Shaping a nanobody against a DNA packaging protein

An arginine stands on a helix of this DNA packaging protein, offering a binder both a positive charge to pair with and a long stem to pack against. It belongs to a site that also takes in another helix and an adjoining loop. All structures and binding effects described here come from computation, and none has been measured.

The target sequence is: MFKIDNVESIKKAIRVDHDLDDDLIMGAYLPAAEKEVRTAVSLDRADEAFYQNNAVYNLAVLNLVAHHYDNRSITSNEPVNDVPAASLKLIQTLRADLVNWRKDQEDES

The starting nanobody, numbered sequentially rather than by an antibody scheme, is: QVQLVESGGGLVQVGGSLRLSCVVSGSVSDIYAVGWYRQAPGKRREMVADIYSDGFKLYAGSVKGRFTISRDNAKKTSYLQMNNVKPEDTGVYYCRLTSDYSYWGQGTQVTVSS

A model of the two together, with the target as the first chain:
């Protein structure tokens, strides 16, 4: 079962077959990618549960981790438009999904 | 401290137009989404429109094609242009700002009359 907080799951998804960068992946790339997606969708703490077990969120985050990791050694300053197009579409999907998820939550105490 | 003040509500005839404004004051993150919600008597509060800092817009199906959301970042103001209004558009319209926390305005009444 895939888990976003598991380094082996992430490494398999982004095609890394060594252990040299495990601490960087879990300590820097993953948190930065999660923050990037959440900033584009919602940083409201009331929406935190929306991200749990969310396949669209996981894929958006993994695409960003893969992108930043692949460009780690040469180009921390890659062009401003280097966010993968698939991640942008997933972010737009998450925004729409969040609206529907909030409706389901509106009577929760 | 963040405050949201809605304005522009009132009485409007069926088929008419009305523009709502939401002014944000105080300190808030540069990255935020602004939304409009409404609550009719006896109904739950529902989303009407959202606009994100990158310009992406979402609309409820019941208002798509009739309402337009926009924002003027220099004025820290969001607008909801309501065209071809219907009786079911009657309700209290609330501005919502989502940053690291969600903020709500006090609401402005819109009443659609025949």
């Amino acid at each position: 079962m895939f888990k976003i907080d598991n380094v082996e799951s992430i490494k398999k998804a982004i095609r890394v077959d060594h252990d040299l960068d495990d601490d960087l992946i879990m300590g820097a790339y993953l948190p930065a990618a999660e923050k990037e997606v959440r900033t584009a969708v919602s940083l409201d703490r009331a929406d935190e549960a929306f991200y749990q077990n969310n396949a669209v969120y996981n894929l958006a985050v993994l695409n960003l981790v893969a992108h930043h990791y692949d460009n780690r050694s040469i180009t921390s300053n890659e062009p401003v438009n280097d966010v993968p197009a698939a991640s942008l579409k997933l972010i737009q999907t998450l925004r729409a999904d969040l609206v529907n998820w909030r409706k389901d939550q509106e009577d929760e105490s | 401290q963040v405050q949201l003040v809605e304005s522009g509500g009132g009485l409007v005839q069926v088929g008419g137009s009305l523009r709502l404004s939401c002014v944000v004051s105080g300190s808030v993150s540069d990255i935020y989404a602004v939304g409009w919600y409404r609550q009719a008597p006896g109904k739950r509060r529902e989303m009407v429109a959202d606009i994100y800092s990158d310009g992406f817009k979402l609309y409820a199906g019941s208002v798509k094609g009739r309402f337009t959301i926009s924002r003027d970042n220099a004025k820290k103001t969001s607008y909801l242009q309501m065209n071809n209004v219907k009786p079911e558009d009657t309700g209290v319209y609330y501005c919502r700002l989502t940053s690291d926390y969600s903020y709500w305005g006090q609401g402005t009444q819109v009443t659609v009359s025949s």

That arginine is the target's R95. The binder's CDR2 surrounds it, with Y52, F56 and L58 packing against it and D54 forming a salt bridge. In CDR3, R96 and S102 engage the target's loop residue D44, while I31 in CDR1 rests on target T39. Framework residues M47 and R44 reach target V99 and the acidic pair E106 and D107, respectively. Each step makes swaps in the binder and compares the result with the parent, the best design so far.

The first step is D54S/S99W. D54 pairs with target R95, and S99 in CDR3 grazes target L43 and D44. Predicted affinity decreases sharply, and the swaps are dropped. The variant has no reliable placement on the target. Serine cannot replace the lost charge and tryptophan may crowd the loop, so either could be responsible.

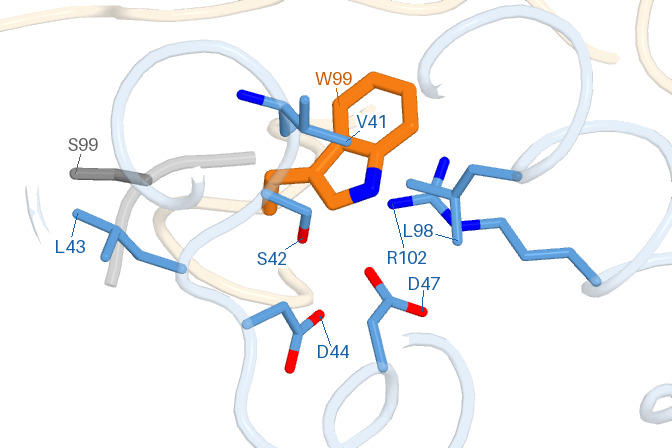
S99W is overlaid on the parent's pose near target L43, D44 and R102, with the old side chain gray, the new one orange and target residues blue. These views use one predicted model apiece and draw its polar contacts as dashes; the description keeps to bonds found in a majority of the models.

S29P/K57L/D100E changes a residue in each CDR. S29 and K57 make no lasting target contact, and D100 brushes the target loop from L43 to R45. Predicted affinity decreases, so the parent stays. The binding pose becomes uncertain, which such sparse contacts do not explain.

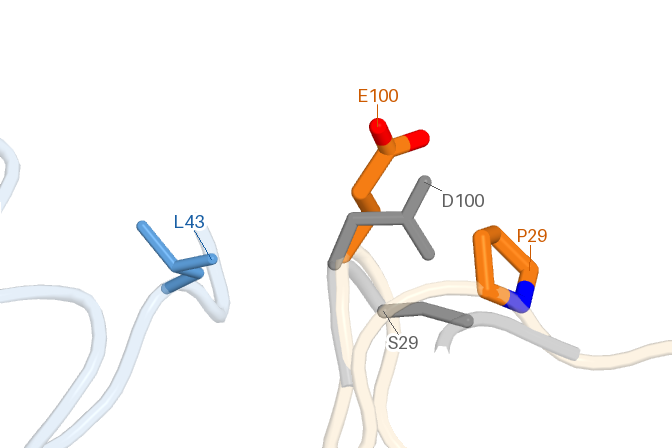
D100E and S29P are overlaid on the parent's pose, with target L43.

F56Y adds a hydroxyl to the CDR2 ring lying against target Q92 and R95. Predicted affinity increases, and this becomes the parent. Tyrosine keeps the same partners and shows no new hydrogen bond. A ring with a polar edge may simply suit these polar neighbours better.

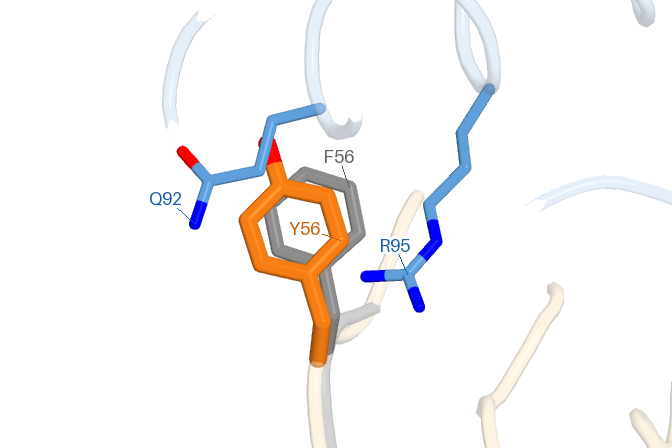
F56Y is shown beside target Q92 and R95.

R96W/D100N removes two charges from CDR3. R96 forms a salt bridge with target D44 and lies against the like-charged target R102, while D100 only skims the loop. The result is a large decrease in predicted affinity, with no dependable pose, and both swaps are discarded. Losing the partner for D44 is a plausible cause, though D100N may contribute.

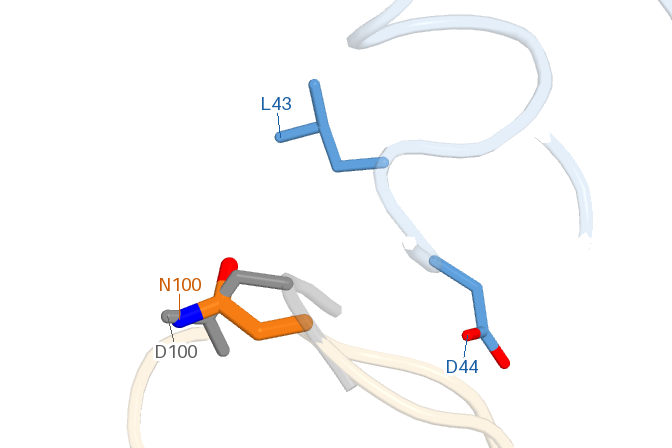
D100N is shown near target L43 and D44.

Next comes Y52W/S99D/S102A. Y52 packs against target R95, and both serines hydrogen-bond to target D44, S99 through its backbone. Predicted affinity decreases, and the parent is retained. W52 stays on R95 and gains a hydrogen bond to the backbone of target V41, but D99 and A102 hardly reach D44. The lost bonds, and an acid placed near another acid, probably outweigh the gain.

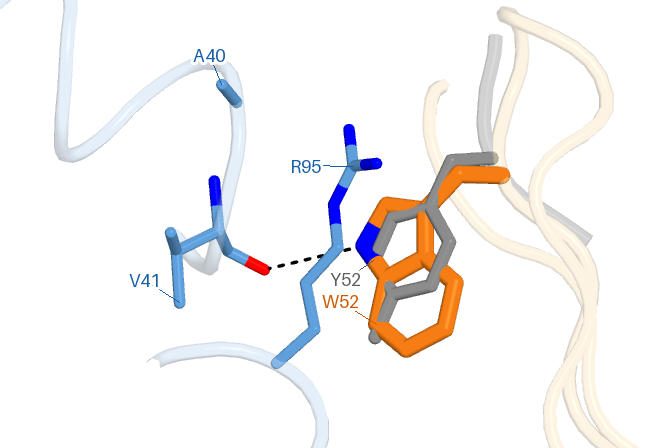
Y52W is shown with target A40, V41 and R95.

Y56T/L58D/S99L alters the ring on target Q92 and R95, the leucine on target R95 and A96, and the serine bonded to target D44. Predicted affinity decreases steeply, so none is kept. No convincing pose remains. Small polar side chains would strip much of the cover from R95, although the swap at 99 may also matter.

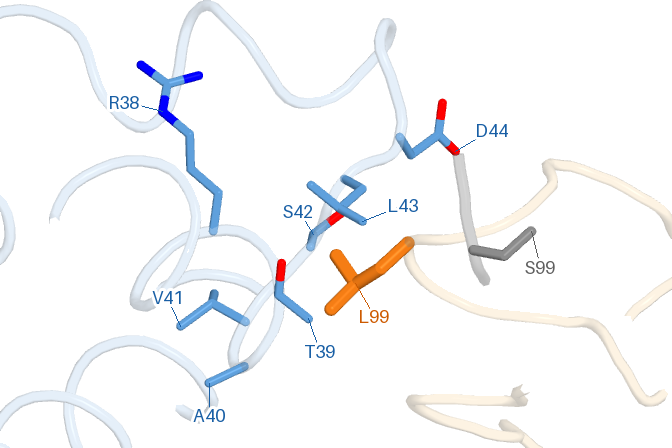
S99L is overlaid on the parent's pose beside target R38 through D44.

Y32V shrinks a CDR1 residue that has no persistent contact with the target. With this swap predicted affinity increases, giving a new parent. V32 packs against target T39, V41, S42 and L43, while the binder's I31 leaves T39. A compact, branched side chain seems to nestle where the helix meets the loop, in a way the tyrosine ring does not.

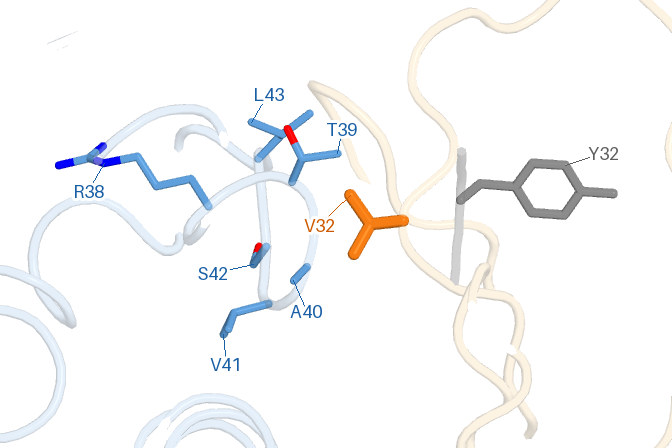
Y32V is shown with target R38 through L43.

Y52W/R96I replaces the tyrosine on target R95 and the arginine paired with target D44. A large decrease in predicted affinity follows, and the pair is rejected. The pose is unresolved. Since W52 allowed a defined pose earlier, suspicion falls on the loss of R96, but neither swap is tested alone.

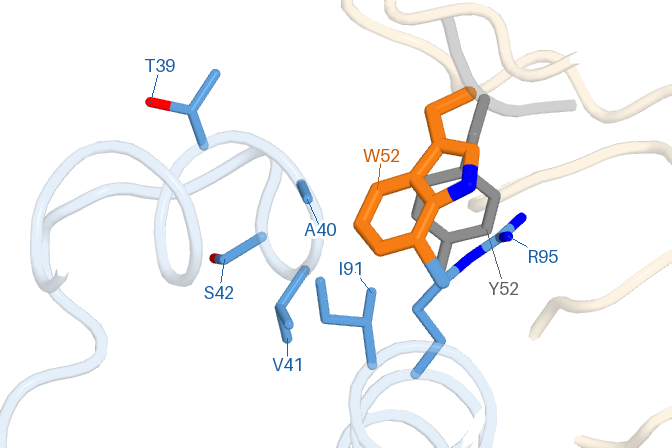
Y52W is shown among target T39 through S42, I91 and R95.

In D54W/S99I/Y101R, D54 is the charge partner of target R95, S99 bonds to the backbone of target D44, and Y101 in CDR3 barely reaches D44. Predicted affinity decreases greatly, and the parent stands. The variant cannot be placed with confidence. As in the first step, a lost salt bridge comes with added bulk at 99, and their effects cannot be separated.

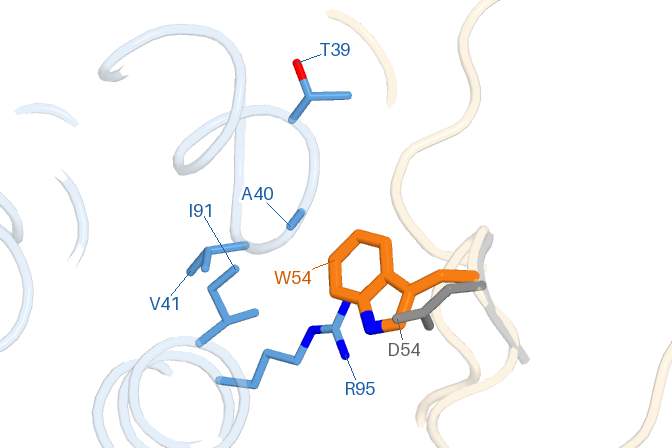
D54W is overlaid on the parent's pose near target T39, A40, V41, I91 and R95.

V32I/D54N/D100E makes three chemically conservative swaps. V32 sits against the target's T39 and V41 to L43, D54 pairs with target R95, and D100 now has a backbone hydrogen bond to target R45. Predicted affinity decreases markedly, no clear pose emerges, and the swaps are dropped. Asparagine keeps the shape of aspartate without its charge, suggesting that charge matters at 54, though the other swaps leave room for doubt.

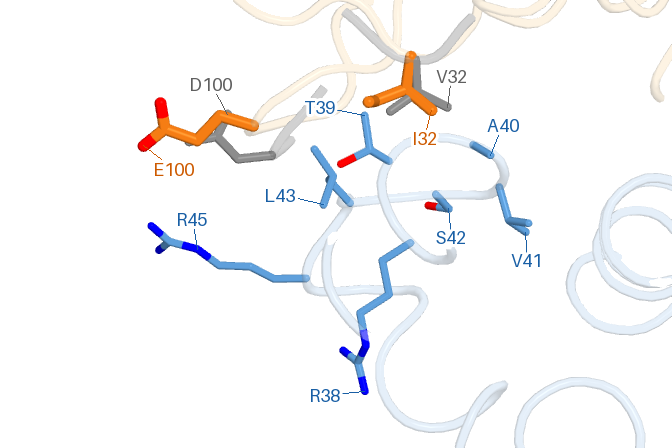
V32I and D100E are overlaid on the parent's pose, with target R38 through L43 and R45.

D30N neutralizes a CDR1 residue that packs against target L43. Predicted affinity is essentially unchanged, and D30 stays. N30 touches the leucine only lightly, and presumably neither polar side chain offers much to a nonpolar partner.

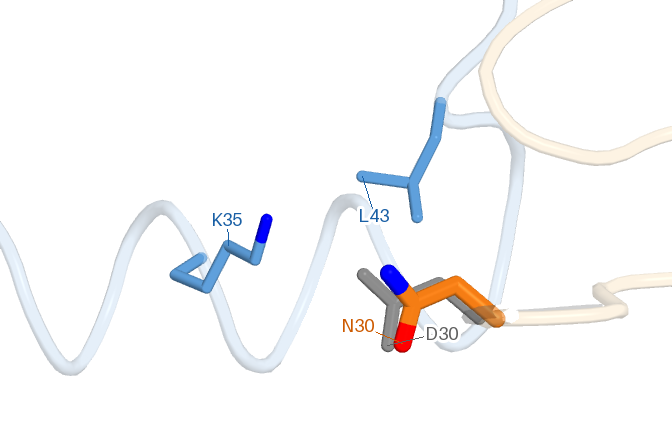
D30N is shown near target K35 and L43.

S53R/T98S changes a CDR2 serine with no regular target contact and a CDR3 threonine that grazes target S42, D44 and R102. Predicted affinity increases, and both swaps are carried forward. R53 just brushes target T39, and S98 makes no lasting contact. These contacts neither explain the gain nor show which swap supplies it.

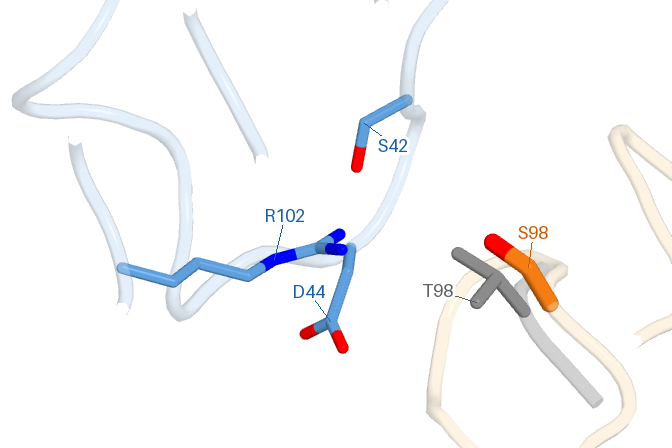
T98S is shown near target S42, D44 and R102.

V32W enlarges the residue resting on target T39, V41 and L43. Here predicted affinity decreases sharply, so valine remains. W32 packs against target V41, S42 and L43 but loses T39, and the binder's S102 loses its backbone hydrogen bond to target D44. Like the original tyrosine, tryptophan appears too bulky to seat well.

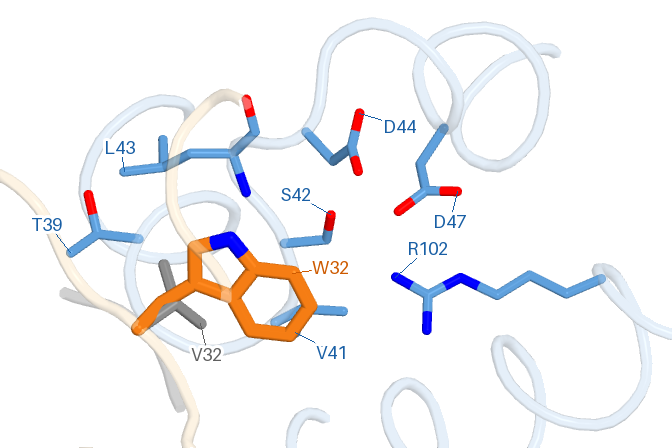
V32W is shown with target T39, V41 through D44, D47 and R102.

D30N/A33S/D100E involves two aspartates that lightly touch target L43 and a CDR1 alanine without steady target contact. Predicted affinity holds about level, and the parent is kept. N30 and E100 both pack against L43, while S33 stays clear. The binder's R96 regains a salt bridge to target D44 that had lapsed in the parent, but its S102 loses the backbone bond there. These changes may offset one another.

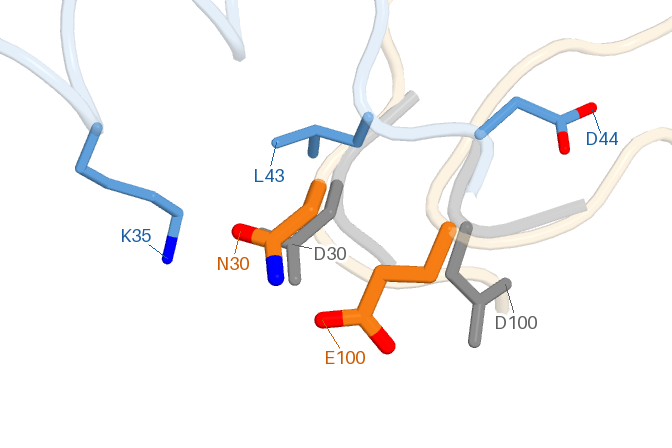
D100E and D30N are shown with target K35, L43 and D44.

D30V/D100E/Y101P changes the same aspartates, along with a tyrosine that skims target D44 and R45. Predicted affinity increases, and all three swaps enter the parent. V30 and E100 pack against target L43, E100 forms a salt bridge with target K35, and P101 makes no steady contact. At target D44, the binder's R96 recovers its salt bridge and S99 gives up its backbone bond. Valine plausibly suits the leucine, and proline may reshape CDR3. E100 has appeared before without a gain, so the credit belongs to the combination.

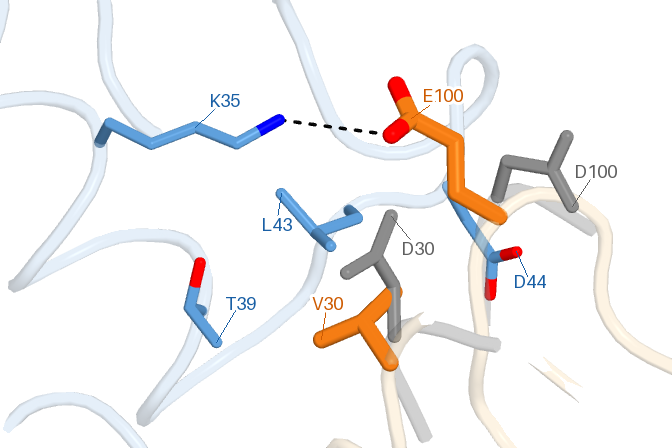
D100E and D30V are shown with target K35, T39, L43 and D44.

V32I, now alone, lengthens the side chain on target T39, V41 and L43. Predicted affinity barely moves, and V32 is retained. I32 adds contact with target S42, while the binder's V30 slips off L43, perhaps an even trade. This tolerance points further toward D54N as the trouble in V32I/D54N/D100E, although the parent differs.

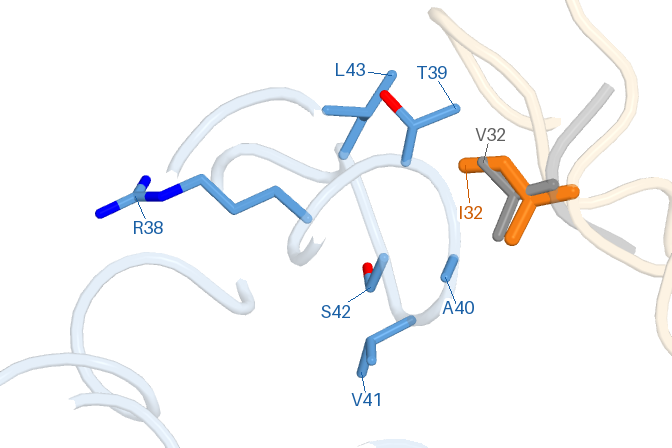
V32I is shown with target R38 through L43.

S29P, also alone, changes a CDR1 serine that has no stable contact with the target. There is no appreciable change in predicted affinity, and serine stays. Proline makes no contact either. With S29P and D100E each tolerated in later parents, K57L becomes the likeliest, though unproven, cause of the decrease in the second step.

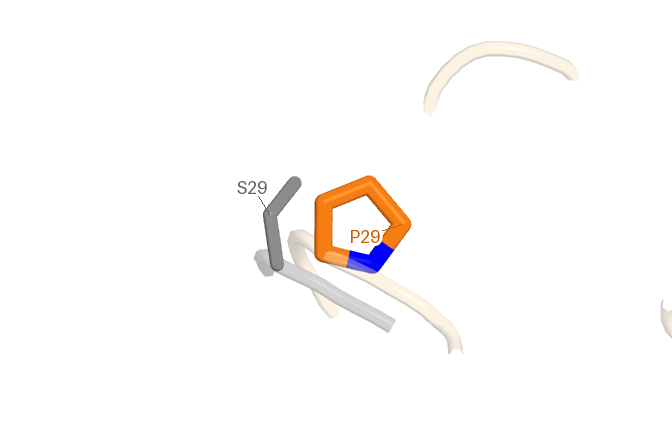
S29P is shown, with no target residue close enough to draw.

The best design carries D30V/Y32V/S53R/F56Y/T98S/D100E/Y101P. Its predicted affinity is far higher than that of the start, and its interface is modelled with confidence, including a hydrogen bond from framework Y37 to target R102.

Its sequence is: QVQLVESGGGLVQVGGSLRLSCVVSGSVSVIVAVGWYRQAPGKRREMVADIYRDGYKLYAGSVKGRFTISRDNAKKTSYLQMNNVKPEDTGVYYCRLSSEPSYWGQGTQVTVSS

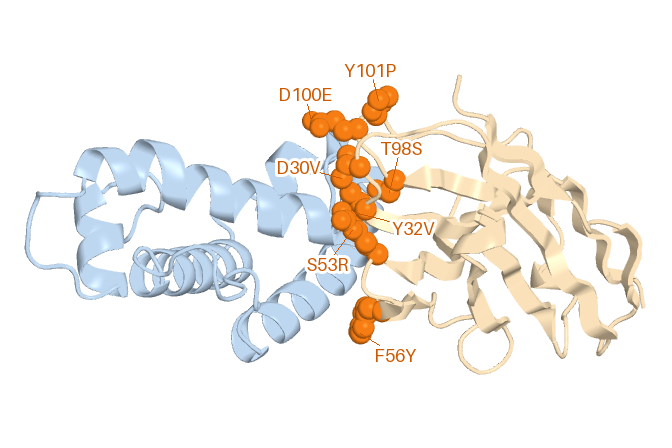
The final complex is shown with the target pale blue, the binder pale orange and the side chains that differ from the start as orange spheres.

The predictions favor a binder that surrounds target R95 with an acid at 54, tyrosines at 52 and 56, and a leucine at 58. Along the target's T39, V41 and L43, they favor a small branched hydrophobe at binder position 32. Valine at 30 and glutamate at 100 cover L43 in the best design, with the glutamate also reaching target K35, though they help only as part of a group. Target D44 appears to want the binder's arginine at 96 and a hydrogen-bonding serine at 102. The framework contacts of Y37, R44 and M47 are present but untested.

The clearest thing to avoid is a large aromatic at binder position 32. Predicted affinity also decreases in every variant that removes the charge at 54 or 96, replaces S99, puts tryptophan at 52, or trades the packing at 56 and 58 for small polar groups, although each of those swaps comes with others.